Designing a minibinder against a UPF0033 domain-containing protein

The target is a UPF0033 domain-containing protein.

Target sequence: MTATGDPFPQPAKTLDCVGLYCPEPVFRTREEITSVPVGQILEVLADDPASESDIKSWAKHAGHELISIEKVKGGFRFLIRRLV

Starting binder: SIDDEAIRLLQEGHMKMVMKDKNEMRKAVKFLEKHKGKMKLVPEDLVKELIAVIKEMIKSDSLDEREEIFEKFFDKNRDKVWAAVDKRMARKRQ

In silico complex, binder last:
């Protein structure tokens, strides 16, 4: 749905880190979020078990909002709202 | 590479997996002590501090306490940890 028909924003961008290992998923997430407009959402896909903690900790400290971590087939789906 | 392994040991997610097993923590200390003067991307002072932190974690039987010990180290050294990661990833892309 468009922004006029959807009360919640869709991810502005999706970063696929499936198959990558620590610290690559968190590094790429940190890099990629700079291309997402402030207030918008970056979706990150990863299957490295360490990435849940790495990305959660990074997002919190960097001042972004971790909206959700969802367990998906063989991995994790992160929604991160850029705040700064 | 020895810098790659040291960088993984500086990350919370990787260390949370390592800290579940005292033998894995002892292996990490042995690795870090063997290589601390040979790393190009991770400052030796940071490696020495990481060694001390892992040794402190080994003394605890509480996983929650081990996490708190490491989180304190990470919060104190966050800029240095990310500088090492940035250097590693910049070299990989060159």
């Amino acid at each position: 749905m468009t922004a006029t028909g959807d009360p919640f924003p869709q991810p502005a961008k999706t970063l696929d880190c499936v198959g990558l290992y620590c610290p690559e998923p968190v590094f790429r997430t940190r890099e990629e979020i700079t291309s997402v407009p402030v207030g918008q959402i970056l979706e990150v896909l990863a299957d490295d078990p360490a990435s849940e903690s790495d990305i959660k900790s990074w997002a919190k400290h960097a001042g972004h909002e971790l909206i959700s971590i969802e367990k998906v087939k063989g991995g994790f789906r992160f929604l991160i709202r850029r705040l700064v | 590479s020895i810098d790659d392994e040291a960088i993984r040991l500086l990350q919370e997610g990787h260390m949370k997996m390592v800290m579940k097993d005292k033998n894995e923590m002892r292996k990490a200390v042995k690795f870090l002590e063997k290589h601390k003067g040979k790393m190009k991307l991770v400052p030796e002072d940071l490696v020495k501090e990481l060694i001390a932190v892992i040794k402190e974690m080994i003394k605890s039987d509480s996983l929650d306490e081990r996490e708190e010990i490491f989180e304190k180290f990470f919060d104190k050294n966050r800029d240095k940890v990310w500088a090492a990661v940035d250097k590693r990833m910049a070299r990989k892309r060159q």

Every structure here is predicted, and every change in binding is a computational model's judgment of those structures rather than a measurement.

1. Binder Arg78, in helix 5, lies against target His61 and hydrogen-bonds to it. What does Arg78Tyr do? Result: The variant scores above the start and becomes the best design so far. Tyr78 loses the hydrogen bond but still rests on His61, and binder Trp82 gains contact with target Phe27. An aromatic ring probably suits the histidine better than a flexible, charged chain does.

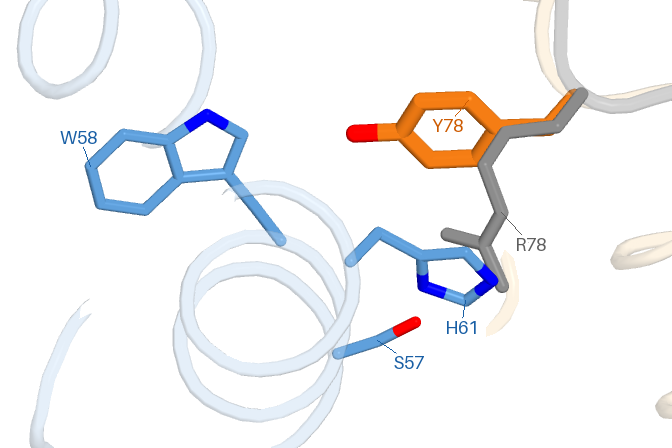
Arg78Tyr, with the old side chain gray, the new one orange, and target Ser57, Trp58 and His61 blue. These views use one predicted model apiece and draw its polar contacts as dashes; the text counts only contacts that most of the models share.

2. Does Asp45Glu matter, at a position in binder helix 4 that has no lasting contact with the target? Result: The ranking hardly moves, and Asp45 stays. The glutamate carries the same charge and finds no partner either.

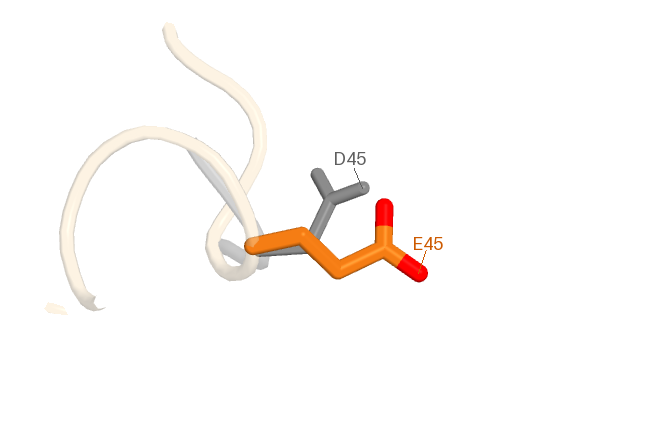
Asp45Glu, with no target residue near enough to draw.

3. Binder Arg8, in helix 1, leans on target Cys22. What follows from Arg8Val? Result: The replacement is predicted to be harmless in this design, but is not kept. Valine only grazes Cys22, and binder Ile7 leaves target Pro23, so these contacts seem to contribute little here.

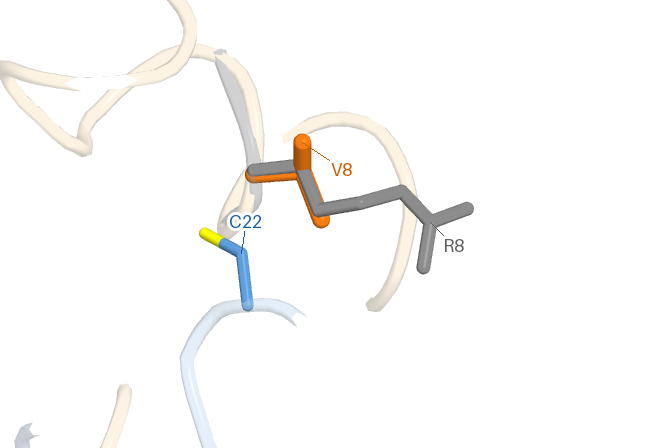
Arg8Val beside target Cys22.

4. How does Tyr78Gln fare, exchanging the binder's ring against target His61 for an amide? Result: It ranks worse, and Tyr78 stays. The model cannot place this binder with confidence, so there are no new contacts to interpret, though the outcome fits a preference for a ring here.

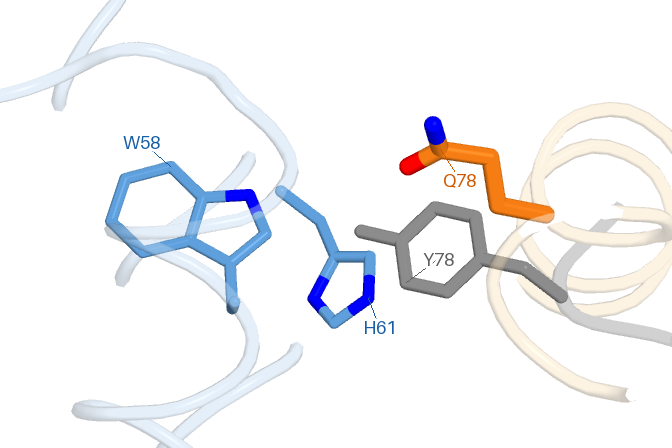
Tyr78Gln with target Trp58 and His61.

5. Binder Met89, in helix 5, touches target Glu24 and Phe27. What comes of making it aromatic with Met89Phe? Result: It scores level with the best design so far, which keeps Met89. Phenylalanine touches the same residues and target Pro23 as well, apparently doing much the same job as methionine.

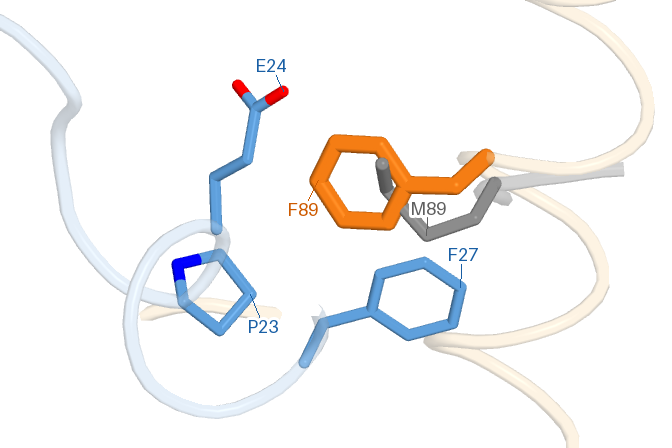
Met89Phe with target Pro23, Glu24 and Phe27.

6. Binder Gln11 sits in a loop against target Cys22 and Pro23. What should we expect from Gln11Met? Result: By the model, this variant is far more likely to bind, and Met11 is carried forward. It keeps those contacts and also reaches target Asp54. Cysteine and proline offer a largely nonpolar surface, which probably suits a thioether better than an amide that must shed water to lie there.

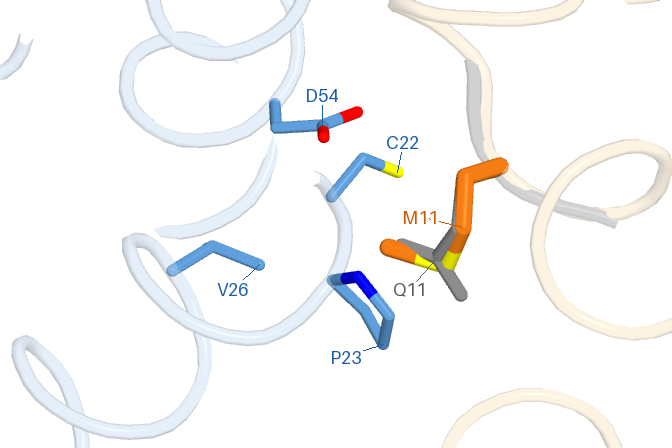
Gln11Met with target Cys22, Pro23, Val26 and Asp54.

7. Binder Met89 now lies against target Pro23, Glu24 and Phe27. How is the negative charge of Met89Glu received? Result: The ranking is about the same, and Met89 remains. Glutamate keeps contact with Phe27 but sits near the like charge of Glu24. The position may be exposed enough for water to soften that repulsion.

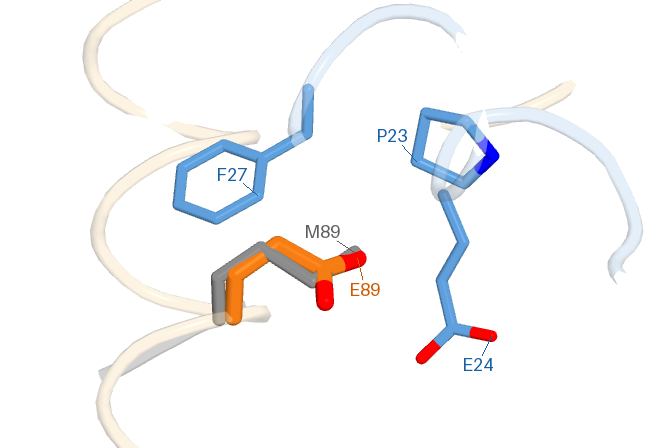
Met89Glu with target Pro23, Glu24 and Phe27.

8. Binder Glu12, in helix 2, hydrogen-bonds to target Ser57. What happens when Glu12Asn makes it shorter and neutral? Result: The replacement is predicted to be harmless, with no gain, so Glu12 stays. Asparagine also bonds to Ser57, which suggests the charge is dispensable.

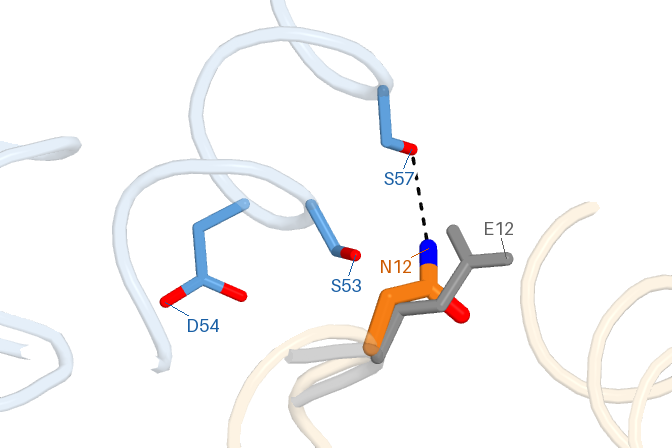
Glu12Asn with target Ser53, Asp54 and Ser57.

9. Binder Arg88, in helix 5, makes no consistent contact with the target. Does Arg88Met change anything? Result: It scores far above the best design so far and takes its place. Met88 settles against target Pro23, and covering that nonpolar ring is the likely benefit. Elsewhere, binder Lys16 gains a hydrogen bond to target Ser53, binder Ile7 leaves Pro23, and binder Arg93 comes near the like charge of target Arg28.

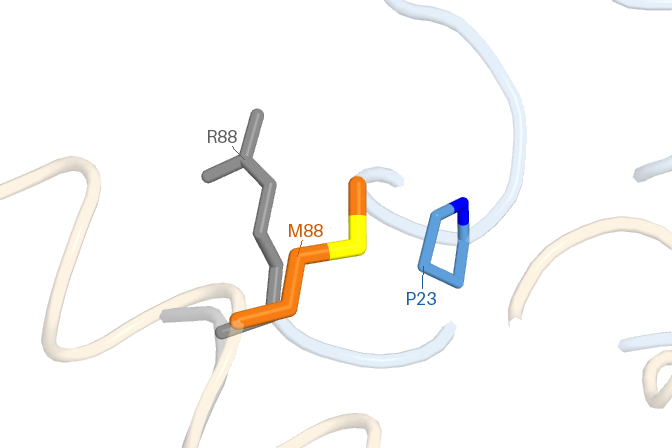
Arg88Met beside target Pro23.

10. Binder Arg8 still leans on target Cys22. What does Arg8Val do now that the binder carries Met11 and Met88? Result: It ranks far worse, and Arg8 is retained. Valine makes no lasting target contact, Met11 loses its hold on target Cys22, Pro23 and Asp54, and binder Glu12 approaches the like charge of Asp54. Arg8 may support the arrangement that Met11 needs, which would explain why the same replacement is harmless in trial 3, before that methionine is present.

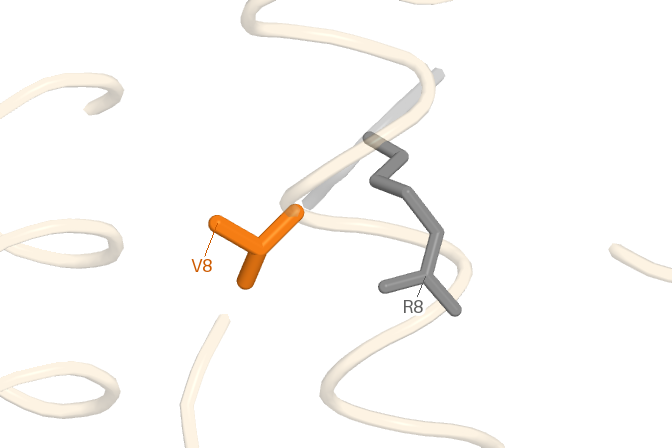
Arg8Val, with the old binder laid onto the new pose.

11. Binder Trp82, in helix 5, spans target Val26, Phe27 and Arg30. How does the smaller ring of Trp82Phe compare? Result: The model finds the variant less likely to bind, so Trp82 stays. Phenylalanine holds Val26 and Arg30 but misses Phe27, suggesting that the breadth of the indole matters.

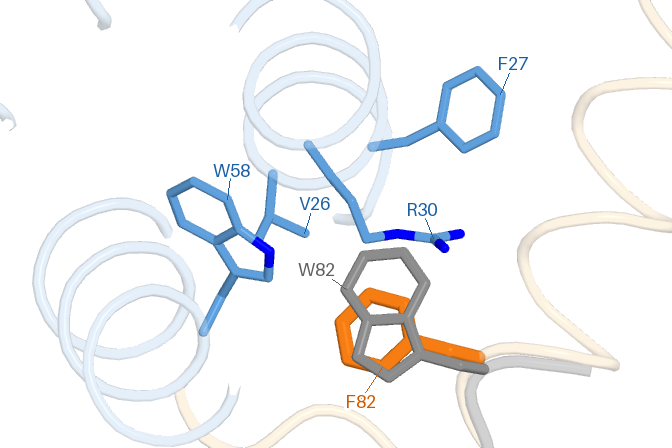
Trp82Phe with target Val26, Phe27, Arg30 and Trp58.

12. Binder Lys48, in helix 4, has no regular partner on the target. What does reversing its charge with Lys48Asp do? Result: The two designs score alike, and Lys48 stays. Aspartate also makes no lasting contact, so the charge is probably too remote to matter.

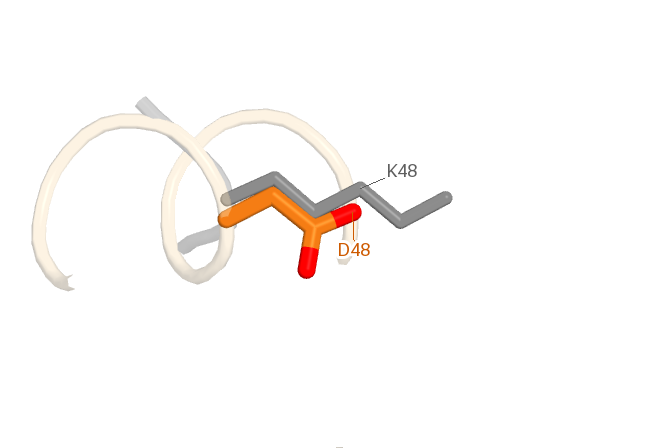
Lys48Asp, with no target residue near enough to draw.

13. Binder Tyr78 rests on target His61. What about the short, branched side chain of Tyr78Thr? Result: The replacement is predicted to be harmful and is dropped. Threonine only brushes His61, and binder Trp82 loses target Phe27. Binder Arg8 also trades its packing against target Cys22 for a hydrogen bond to that residue's backbone. The tyrosine ring may both cover His61 and help position Trp82.

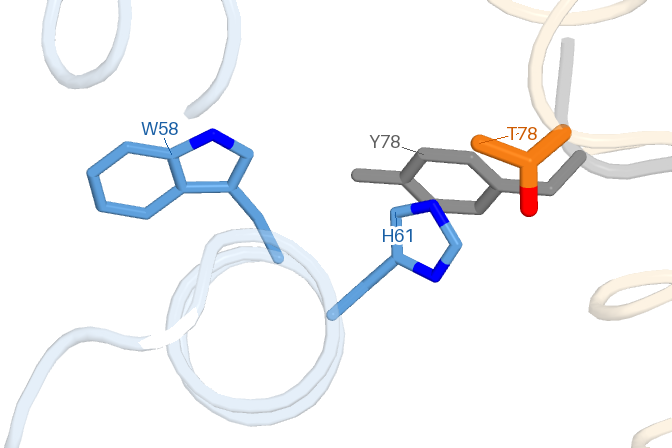
Tyr78Thr with target Trp58 and His61.

14. Binder Asp75, in helix 5, hydrogen-bonds to target His61. Where does Asp75Gln rank? Result: It ranks alongside the best design so far, which keeps Asp75. Glutamine scarcely meets His61, binder Phe74 loses contact with that histidine, and the salt bridge from binder Glu71 to target Lys60 disappears. The contacts do not explain why these losses cost so little.

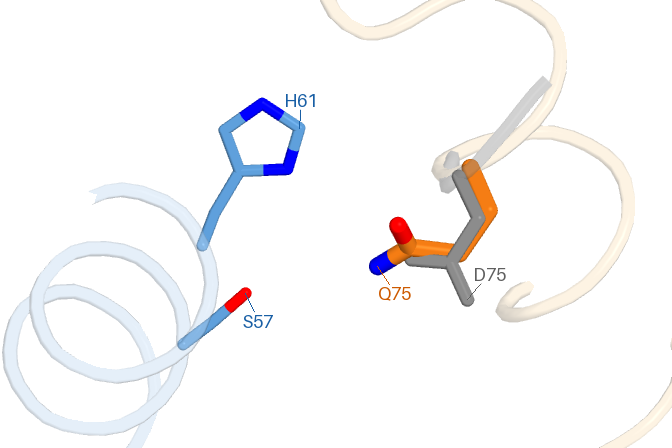
Asp75Gln with target Ser57 and His61.

15. What happens when Trp82Ala puts a methyl group in place of the binder's indole against target Val26, Phe27 and Arg30? Result: It scores below the best design so far and is set aside. Alanine just grazes Arg30, probably leaving the nonpolar patch uncovered. Binder Phe74 loses target His61, and binder Lys92 loses its salt bridge to target Glu24. Binder Asp75 gains a salt bridge to target Lys60 and packs against His61, evidently without making up the difference.

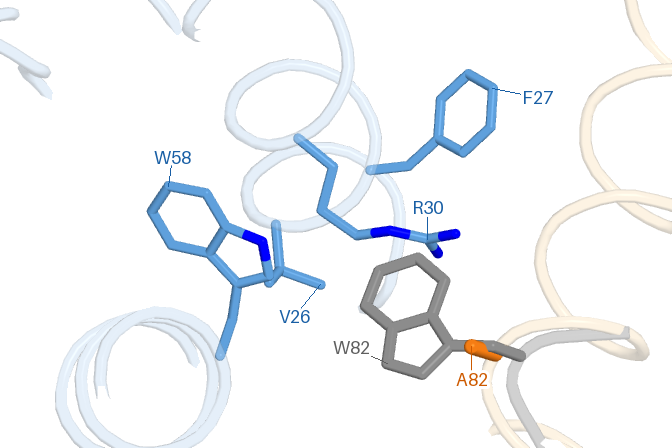
Trp82Ala with target Val26, Phe27, Arg30 and Trp58.

16. Binder His14, in helix 2, lightly brushes target Cys22, Ala50 and Asp54. Does the larger ring of His14Tyr make a difference? Result: Predicted binding is essentially unchanged, and His14 remains. Tyrosine meets the same residues just as lightly, which may be why. Binder Met17 gains contact with target Pro49 and binder Arg93 moves away from target Arg28, with no net benefit.

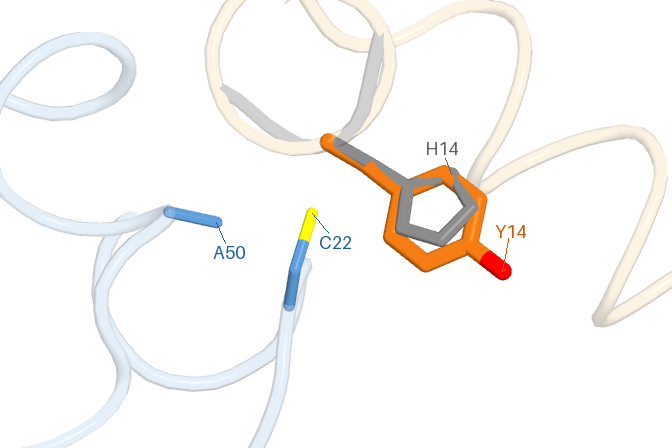
His14Tyr with target Cys22 and Ala50.

17. Binder Lys16, in helix 2, lies against target Ser53 and hydrogen-bonds to it. What is the effect of Lys16Met? Result: It ranks about the same, so Lys16 stays. Methionine loses the bond and hardly reaches Ser53. The bond may be worth little because water can serve the serine equally well.

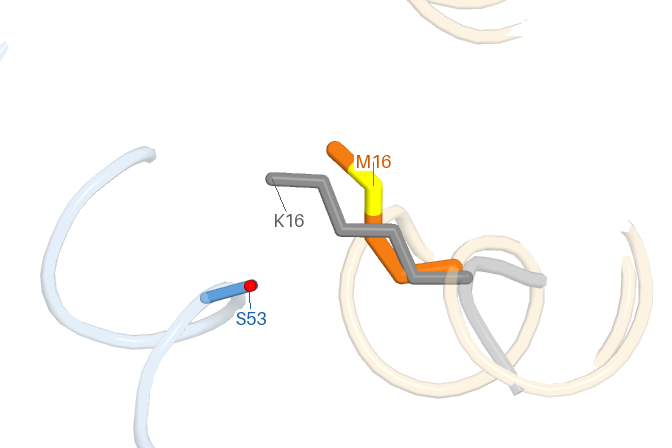
Lys16Met beside target Ser53.

18. Binder Trp82 covers target Val26, Phe27 and the positively charged Arg30. How does an acid fare there, in Trp82Glu? Result: The variant is less likely to bind, by the model, and Trp82 is kept. Glutamate lies against Arg30 and forms a salt bridge with it, but gives up Val26 and Phe27. As with phenylalanine and alanine, lost nonpolar coverage is the likely cost.

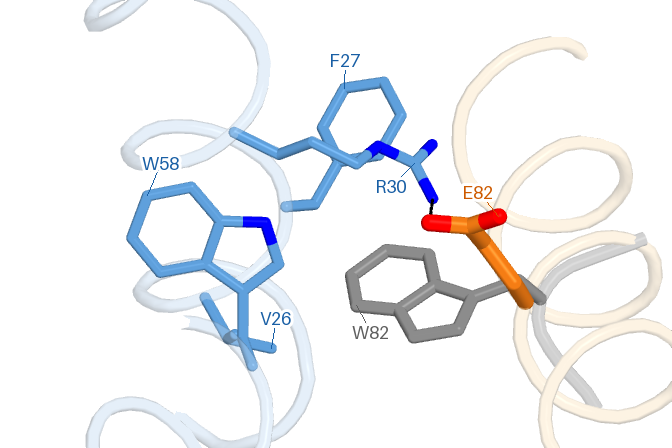
Trp82Glu with target Val26, Phe27, Arg30 and Trp58.

19. Binder Glu12 hydrogen-bonds to target Ser57. What if Glu12Gln keeps its length but removes its charge? Result: The replacement is predicted to be neutral and is not adopted. Glutamine only skims target Ser53, Asp54 and Ser57, so even the hydrogen bond appears dispensable.

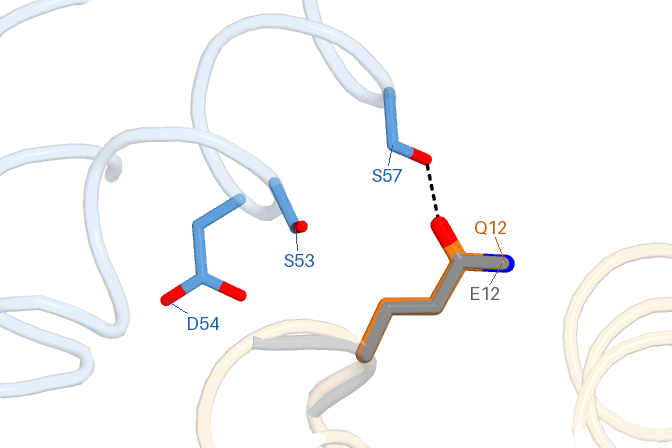
Glu12Gln with target Ser53, Asp54 and Ser57.

The best design overall comes from trial 9 and carries Gln11Met/Arg78Tyr/Arg88Met. It scores far above the start, and its interface is predicted with confidence.

Final binder: SIDDEAIRLLMEGHMKMVMKDKNEMRKAVKFLEKHKGKMKLVPEDLVKELIAVIKEMIKSDSLDEREEIFEKFFDKNYDKVWAAVDKMMARKRQ

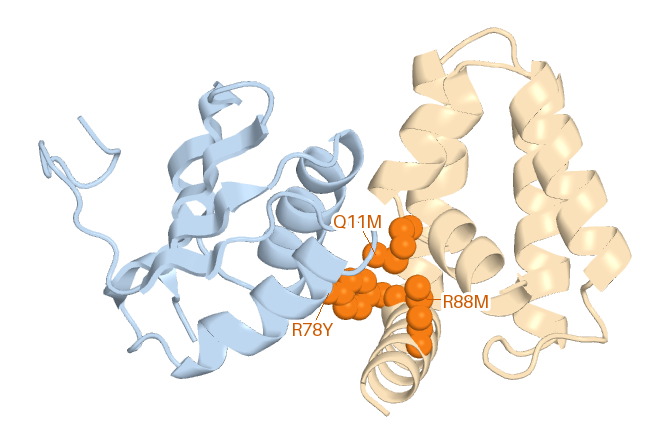
The final complex, with the target pale blue, the binder pale orange, and side chains that differ from the start as orange spheres.

The predictions favor a binder that covers this target's nonpolar surfaces. The largest gains come from methionines at binder positions 11 and 88, around the target's Cys22 and Pro23 loop. Binder position 78 does best with tyrosine against target His61, and position 82 with tryptophan across target Val26, Phe27 and Arg30. With both methionines present, binder Arg8 is strongly favored over valine.

Around this core, binder Asp86, Lys92 and Arg93 form salt bridges with target Arg30, Glu24 and Glu31, respectively, though no trial isolates their worth. Binder positions 12, 14, 16, 75 and 89 tolerate the replacements tried, as do 45 and 48, which lack lasting target contact. The predictions argue against shrinking the aromatic side chains at 78 and 82, trading the tryptophan's coverage for a salt bridge, and assuming that a replacement harmless in one design stays harmless once its neighbors change.